# Questions for a minibinder against a MIP18 family-like domain-containing protein

The target is a eukaryotic MIP18 family-like domain-containing protein.

Target sequence: MTLQNENPTVYETSTSTRVPRAHEEDESMPDAFDAEEIFDLIRNINDPEHPLTLEQLNVTQLRLISVDDDQSSITVRFTPTIPHCSMATLIGLCIRVRLLRSLPPRFKVTVMVTEGTHNSEAAVNKQLNDKERVAAALENNALSSVVNQCLSSAVVV

Starting binder, the first template: DPNLQAIIEGFRELRRRGIRPDNGEIAWDLLVAFSAVLDRHQNGEITAEQVREFKRALIERAAQ

Computed backbone of the complex, before any changes:
């Protein structure tokens, strides 16, 4: 019986040199909207199973973040490293909690799996955006502790 | 952290048994159930042996 290979691909992290910024290099307009600040809030969240950040695993990417300032609406998609990732719900929960703690309460935060990248996409998305289920789950101190640990990511090396 | 490691070990055991919670609802329910069992232990309501027994029962239930 062979063990499944759990060694994920590790991606290069941006040090403010990601491709979209390198093209015209309009970084001199540092308030280039919306998505970059959200990305900075979530890129360093630790993966529950690996000693790596969500950015290093390509789970979160700047282009997967959509901000609608007029509607105070934020949508963050994330990509599990494998389609049957059992930790997808915990990862999404960490993203949701980080944003809800960091953003004004008027923001409507939607956290979704990247389309076509998880076997249970619809169920994961429904649970992550069900405010009552999320609140009930976080009443468990052990779960809240786990989330807090993932959110207290190591500083960039 | 012992809580994170305990949760990861539970899901690793599922994977070792060939049980893949392809339904995200199952994965969510297990995350909550494992956490609740760990809370009861931390509150002194159950022993470490009972934690292992409850986790084993949850894993067996998920196998069905």
């Amino acid at each position: 019986m062979t063990l499944q290979n759990e060694n994920p691909t590790v991606y290069e992290t941006s040090t403010s040199t990601r491709v979209p910024r390198a093209h015209e290099e309009d970084e001199s307009m540092p308030d280039a909207f919306d998505a970059e600040e959200i990305f900075d809030l979530i890129r360093n969240i630790n993966d529950p199973e690996h000693p790596l950040t969500l950015e290093q695993l390509n789970v979160t990417q700047l282009r997967l973040i959509s901000v609608d300032d007029d509607q105070s609406s934020i949508t963050v998609r994330f990509t599990p490293t494998i389609p049957h990732c059992s930790m997808a719900t915990l990862i999404g929960l960490c993203i949701r909690v980080r944003l809800l703690r960091s953003l004004p309460p008027r923001f409507k935060v939607t956290v979704m799996v990247t389309e076509g990248t998880h076997n249970s996409e619809a169920a994961v998305n429904k649970q992550l955006n069900d405010k009552e289920r999320v609140a009930a789950a976080l009443e468990n101190n052990a779960l809240s502790s786990v989330v807090n640990q993932c959110l207290s990511s190591a500083v960039v090396v | 952290d012992p809580n994170l490691q305990a949760i990861i070990e539970g899901f690793r055991e599922l994977r070792r048994r060939g049980i893949r919670p392809d339904n995200g609802e199952i994965a969510w329910d297990l995350l909550v159930a494992f956490s609740a069992v760990l809370d009861r232990h931390q509150n002194g309501e159950i022993t470490a042996e009972q934690v292992r027994e409850f986790k084993r029962a949850l894993i067996e239930r998920a196998a069905q």

Every structure and every change in binding described here comes from prediction, not measurement.

## 1. Asp39Trp

What does Asp39Trp do in the binder's second helix? Computed binding goes down. Asp39 lies against target Asn140, Asn141 and Ala142, hydrogen-bonding to the backbone of the latter two. The mutant cannot be placed reliably, but tryptophan presumably cannot replace a small carboxylate that accepts backbone hydrogen bonds.

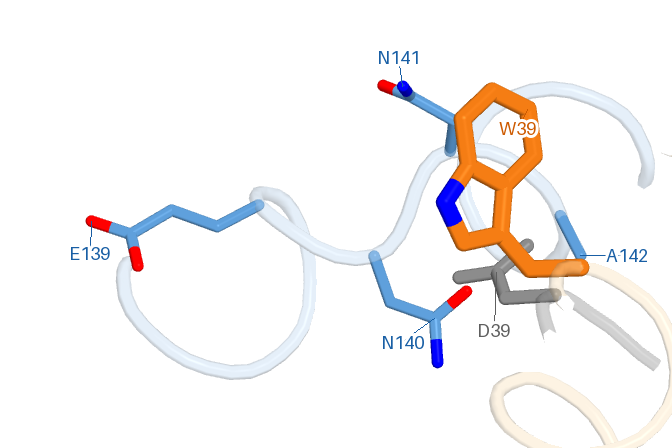
Asp39Trp, with the old side chain gray, the new one orange, and target Glu139, Asn140, Asn141 and Ala142 blue. Each close-up shows one of several predicted models, with close polar atoms joined by dashes; the text follows the consensus of the predictions, so the two can differ.

## 2. Trp28Thr

And Trp28Thr, earlier in the same helix? It is predicted to diminish binding. The binder's tryptophan spans target Thr89, Gln127, Arg133, Val134 and Ala137. No dependable complex emerges for the mutant; threonine is probably too small to cover that surface.

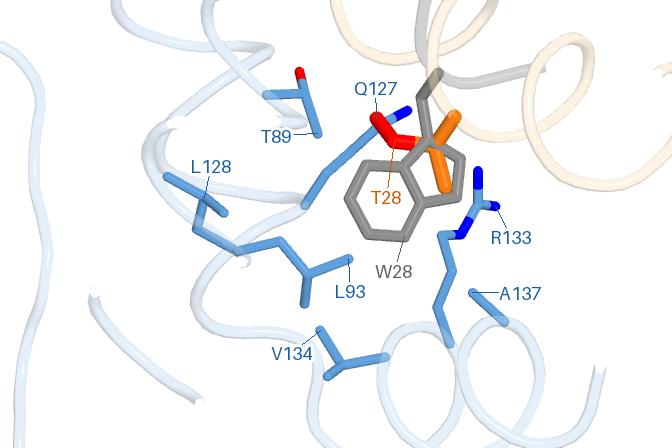
Trp28Thr among target residues including Thr89, Gln127, Arg133, Val134 and Ala137.

## 3. Leu31Phe

How does Leu31Phe, one turn along, compare? It scores below the template. Binder Leu31 nestles against target Leu90 and Leu143. The mutant's placement is uncertain, but since phenylalanine is also hydrophobic, size or shape is the likely difficulty.

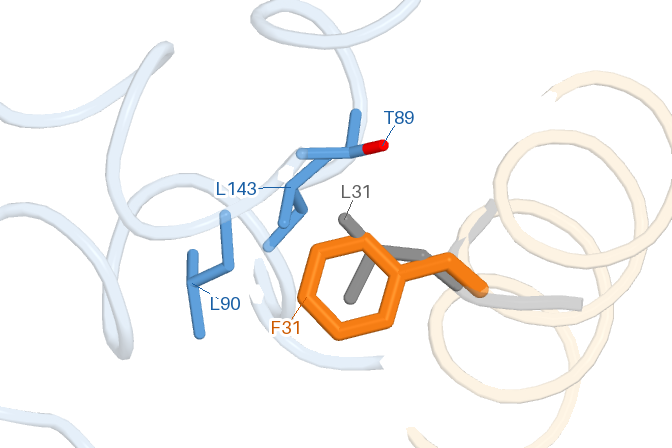
Leu31Phe beside target Thr89, Leu90 and Leu143.

## 4. Ile19Ala

What follows from Ile19Ala, in the loop after the binder's first helix? Computed binding goes up, and this mutant becomes the template. Neither side chain touches the target consistently, and binder Asn23 loses a backbone hydrogen bond to target Ser120. The contacts do not explain the gain.

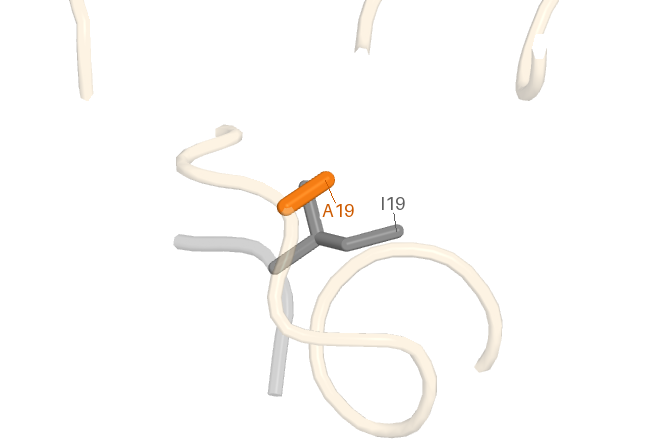
Ile19Ala, with no target residue near enough to draw.

## 5. Leu14Ala

What about Leu14Ala, in the binder's first helix? It is expected to hurt badly and is not kept. Leu14 has no lasting contact with the target, and the mutant gives no trustworthy complex. The cause may lie in how this particular template packs internally.

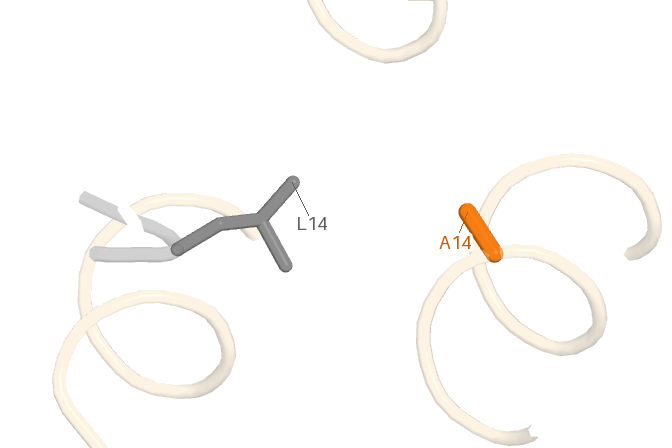
Leu14Ala laid onto the template's pose, with no target residue close enough to show.

## 6. Lys55Phe

Which way does Lys55Phe move things, in the binder's third helix? It is predicted to boost binding, so the template now carries Ile19Ala+Lys55Phe. Neither residue steadily meets the target, while binder Asn3 and Trp28 lose touch with target Ala142 and Ala137, respectively. Those losses offer no explanation; perhaps the hydrophobic ring improves packing within the binder.

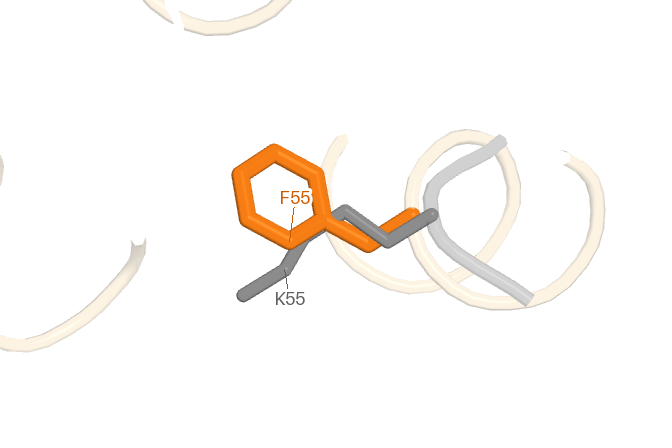
Lys55Phe, with no target residue within drawing range.

## 7. Arg15Glu

What comes of reversing a charge in the binder's first helix with Arg15Glu? Computed binding is about unchanged, and the template stays. Here arginine touches target Thr2 and hydrogen-bonds to the backbone of target His84, whereas glutamate rests against target Met1 and Leu3. Binder Asp22 gains a backbone hydrogen bond to target Ser120, and binder Glu25 a salt bridge to target Arg133. Gains and losses may cancel.

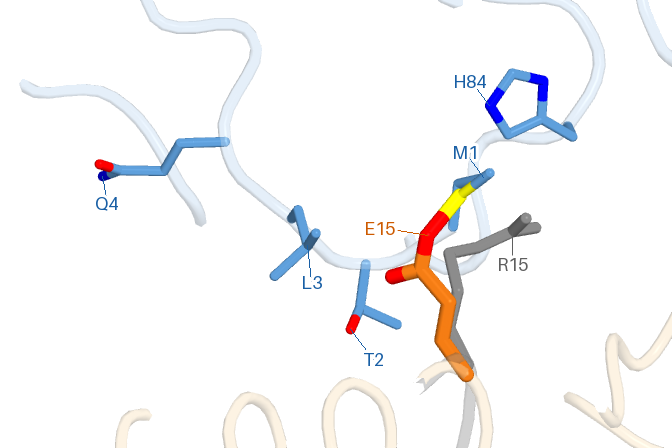
Arg15Glu near target Met1, Thr2, Leu3, Gln4 and His84.

## 8. Leu38Phe

How does Leu38Phe fare, late in the binder's second helix? The mutant is a poorer predicted binder. Both side chains only graze target Ala142. Binder Trp28 regains target Ala137 and binder Ser35 reaches target Ala142, so the contacts leave the decline unexplained.

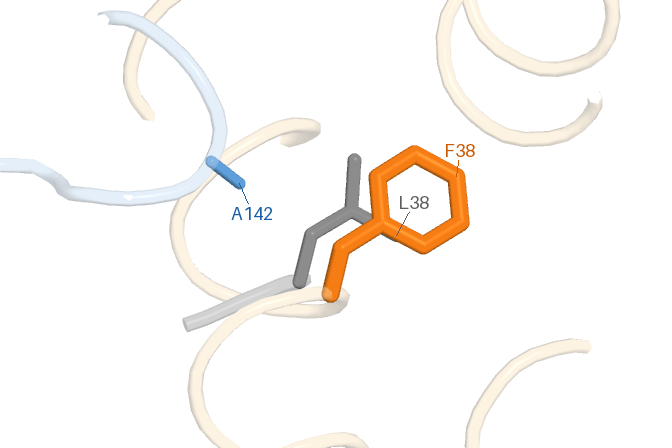
Leu38Phe next to target Ala142.

## 9. Leu14Ala

What does Leu14Ala do in the first helix of the present template? Computed binding goes up sharply, and the mutation is carried forward. Neither leucine nor alanine holds a target contact. Binder Trp28 picks up target Ala137 and binder Asp22 loses a hydrogen bond to target Asn119, which hardly accounts for so large a change.

Only Lys55Phe separates this mutant from mutant 5, so the effect of position 14 depends on position 55. One possibility is that the large phenylalanine and small alanine complement each other inside the binder.

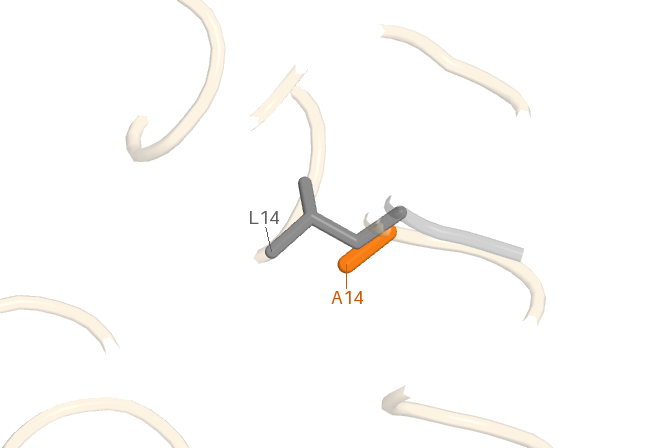
Leu14Ala, with no target residue near enough to appear.

## 10. Asp1Glu

What happens with Asp1Glu, at the binder's amino terminus? It scores far below the template. Asp1 hydrogen-bonds to target Ser145 and leans on target Gln149. Glutamate keeps the charge but adds a carbon, which might spoil that geometry, although the mutant's structure is too uncertain to confirm it.

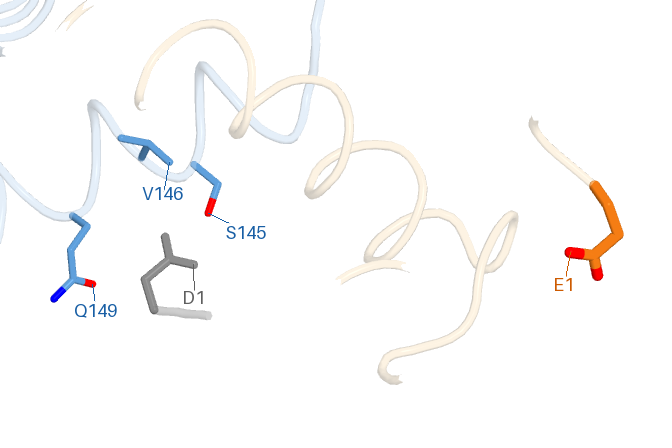
Asp1Glu laid onto the template's pose, beside target Ser145, Val146 and Gln149.

## 11. Asp39Phe

Where does Asp39Phe, in the second helix, leave the binder? Its computed binding goes down. The ring still touches target Asn141 and Ala142, but aspartate's hydrogen bonds to their backbone and to target Asn140 disappear. Binder Asp1 and Ser35 also lose hydrogen bonds, while binder Leu4 shifts from target Val146 to Cys150 and binder Ile7 takes its place. As with tryptophan, aromatic bulk seems a poor substitute for polar anchoring.

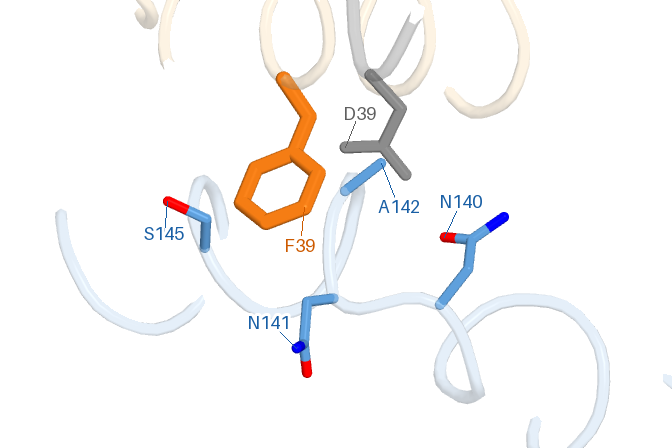
Asp39Phe with target Asn140, Asn141, Ala142 and Ser145.

## 12. Ser35Tyr

And Ser35Tyr, one turn back? It is predicted to diminish binding greatly. Binder Ser35 makes a backbone hydrogen bond with target Asn140 and sits against target Leu143. The mutant has no reliable docked arrangement; tyrosine probably needs more room than this close approach allows.

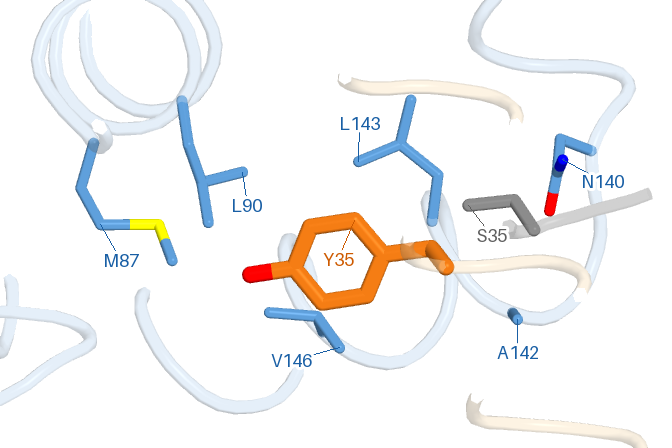
Ser35Tyr amid target residues including Leu90, Asn140, Ala142 and Leu143.

## 13. Ala36Gly

What is the effect of Ala36Gly, next door in that helix? It scores about level with the template and is not adopted. Either residue merely brushes target Asn140, so the methyl group seems to add little. Binder Trp28 loses contact with target Thr89, and binder Asp39 its hydrogen bond to target Asn140, at no evident cost.

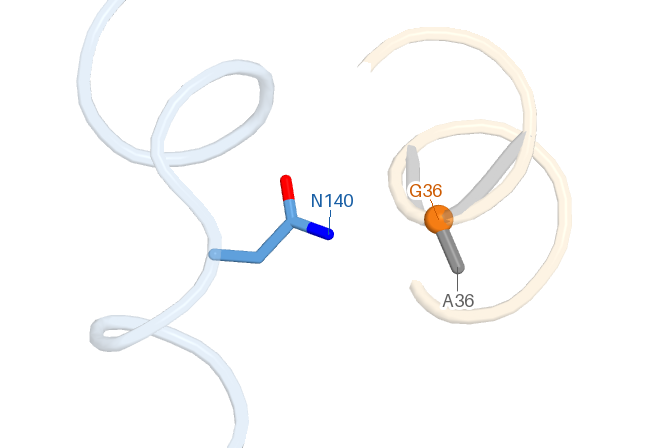
Ala36Gly alongside target Asn140.

## 14. Asp22Ser

How does Asp22Ser play out, in the loop before the binder's second helix? The mutant is a much poorer predicted binder. Asp22 rests against target His84, and no credible complex is available for serine. The carboxylate may suit that histidine or help shape the loop, but the contact alone does not explain so steep a fall.

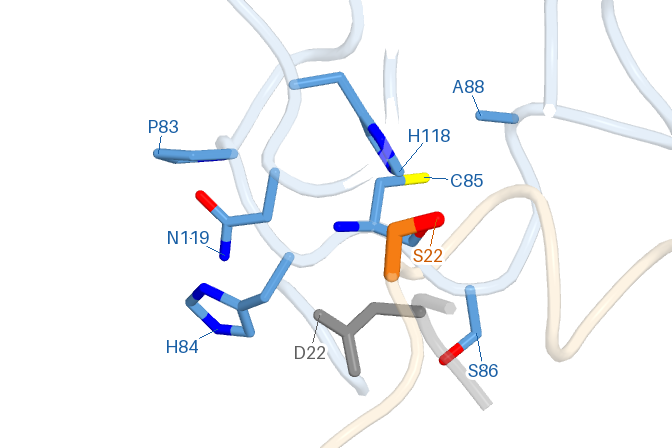
Asp22Ser laid onto the template's pose, near target residues including His84, Ser86, His118 and Asn119.

## 15. Leu31His

What should we expect from Leu31His, midway along the binder's second helix? Computed binding goes down steeply. Leucine sits against target Leu90 and Leu143, while histidine's position cannot be established. Together with Leu31Phe, this suggests that rings fit this hydrophobic patch poorly, and a polar ring may be especially unwelcome.

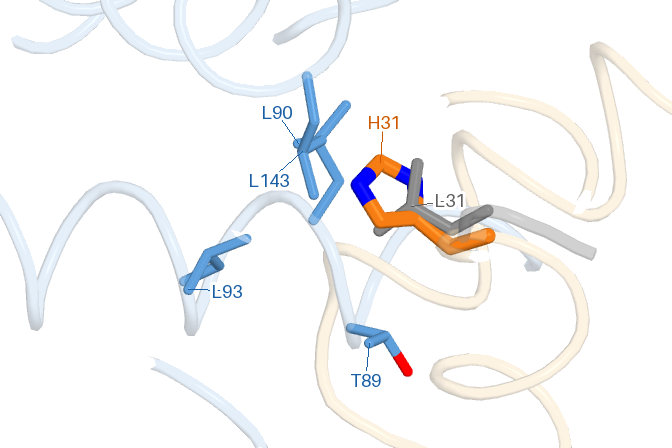
Leu31His laid onto the template's pose, with target Thr89, Leu90, Leu93 and Leu143.

## 16. Ala27Glu

What does Ala27Glu bring, early in that helix? It is expected to hurt. Alanine only skims target Ser86 and Thr89. Glutamate presses against target Ser86 through Thr89, hydrogen-bonding to Thr89 and to the backbone of Ala88, Thr89 and Leu90, while binder Asp39 loses its hydrogen bond to target Asn140. Stripping water from the new charge may cost more than the added bonds repay.

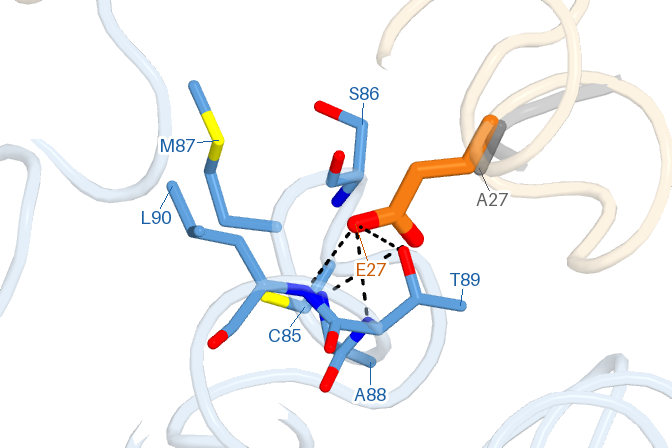
Ala27Glu against target Cys85 through Leu90.

## The resulting design

The best design carries Leu14Ala+Ile19Ala+Lys55Phe. It is a far better predicted binder than the start, and its interface is modelled with confidence.

Final sequence: DPNLQAIIEGFREARRRGARPDNGEIAWDLLVAFSAVLDRHQNGEITAEQVREFFRALIERAAQ

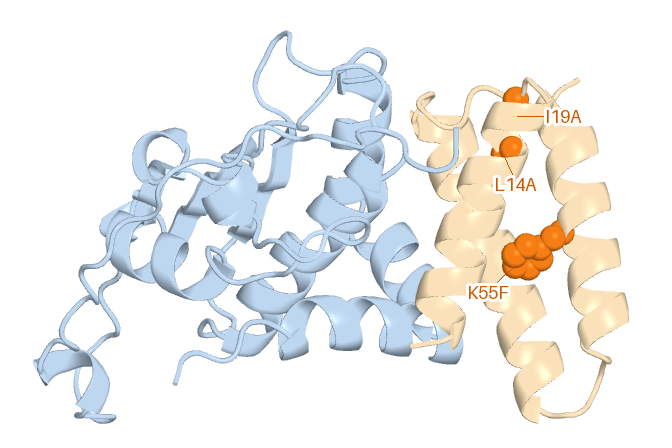
The whole final complex, target pale blue and binder pale orange, with the side chains from Leu14Ala+Ile19Ala+Lys55Phe as orange spheres.

## What does this target want from a binder?

The predictions favor an interface built around the binder's second helix. It needs a broad aromatic at Trp28, an aliphatic side chain at Leu31 facing target Leu90 and Leu143, and a compact hydrogen-bond acceptor at Asp39 for the backbone of target Asn141 and Ala142. Small residues are preferred at binder Ala27 and Ser35, and aspartates at binder positions 1 and 22. Binder positions 15 and 36 tolerate the mutations tried.

They disfavor rings at binder positions 31, 35, 38 and 39, threonine at 28, and glutamate at 27, even where contacts are added. All the predicted gains arise at binder positions without steady target contact: alanine at 19, phenylalanine at 55, and alanine at 14, which is favored alongside Phe55 and best avoided with Lys55.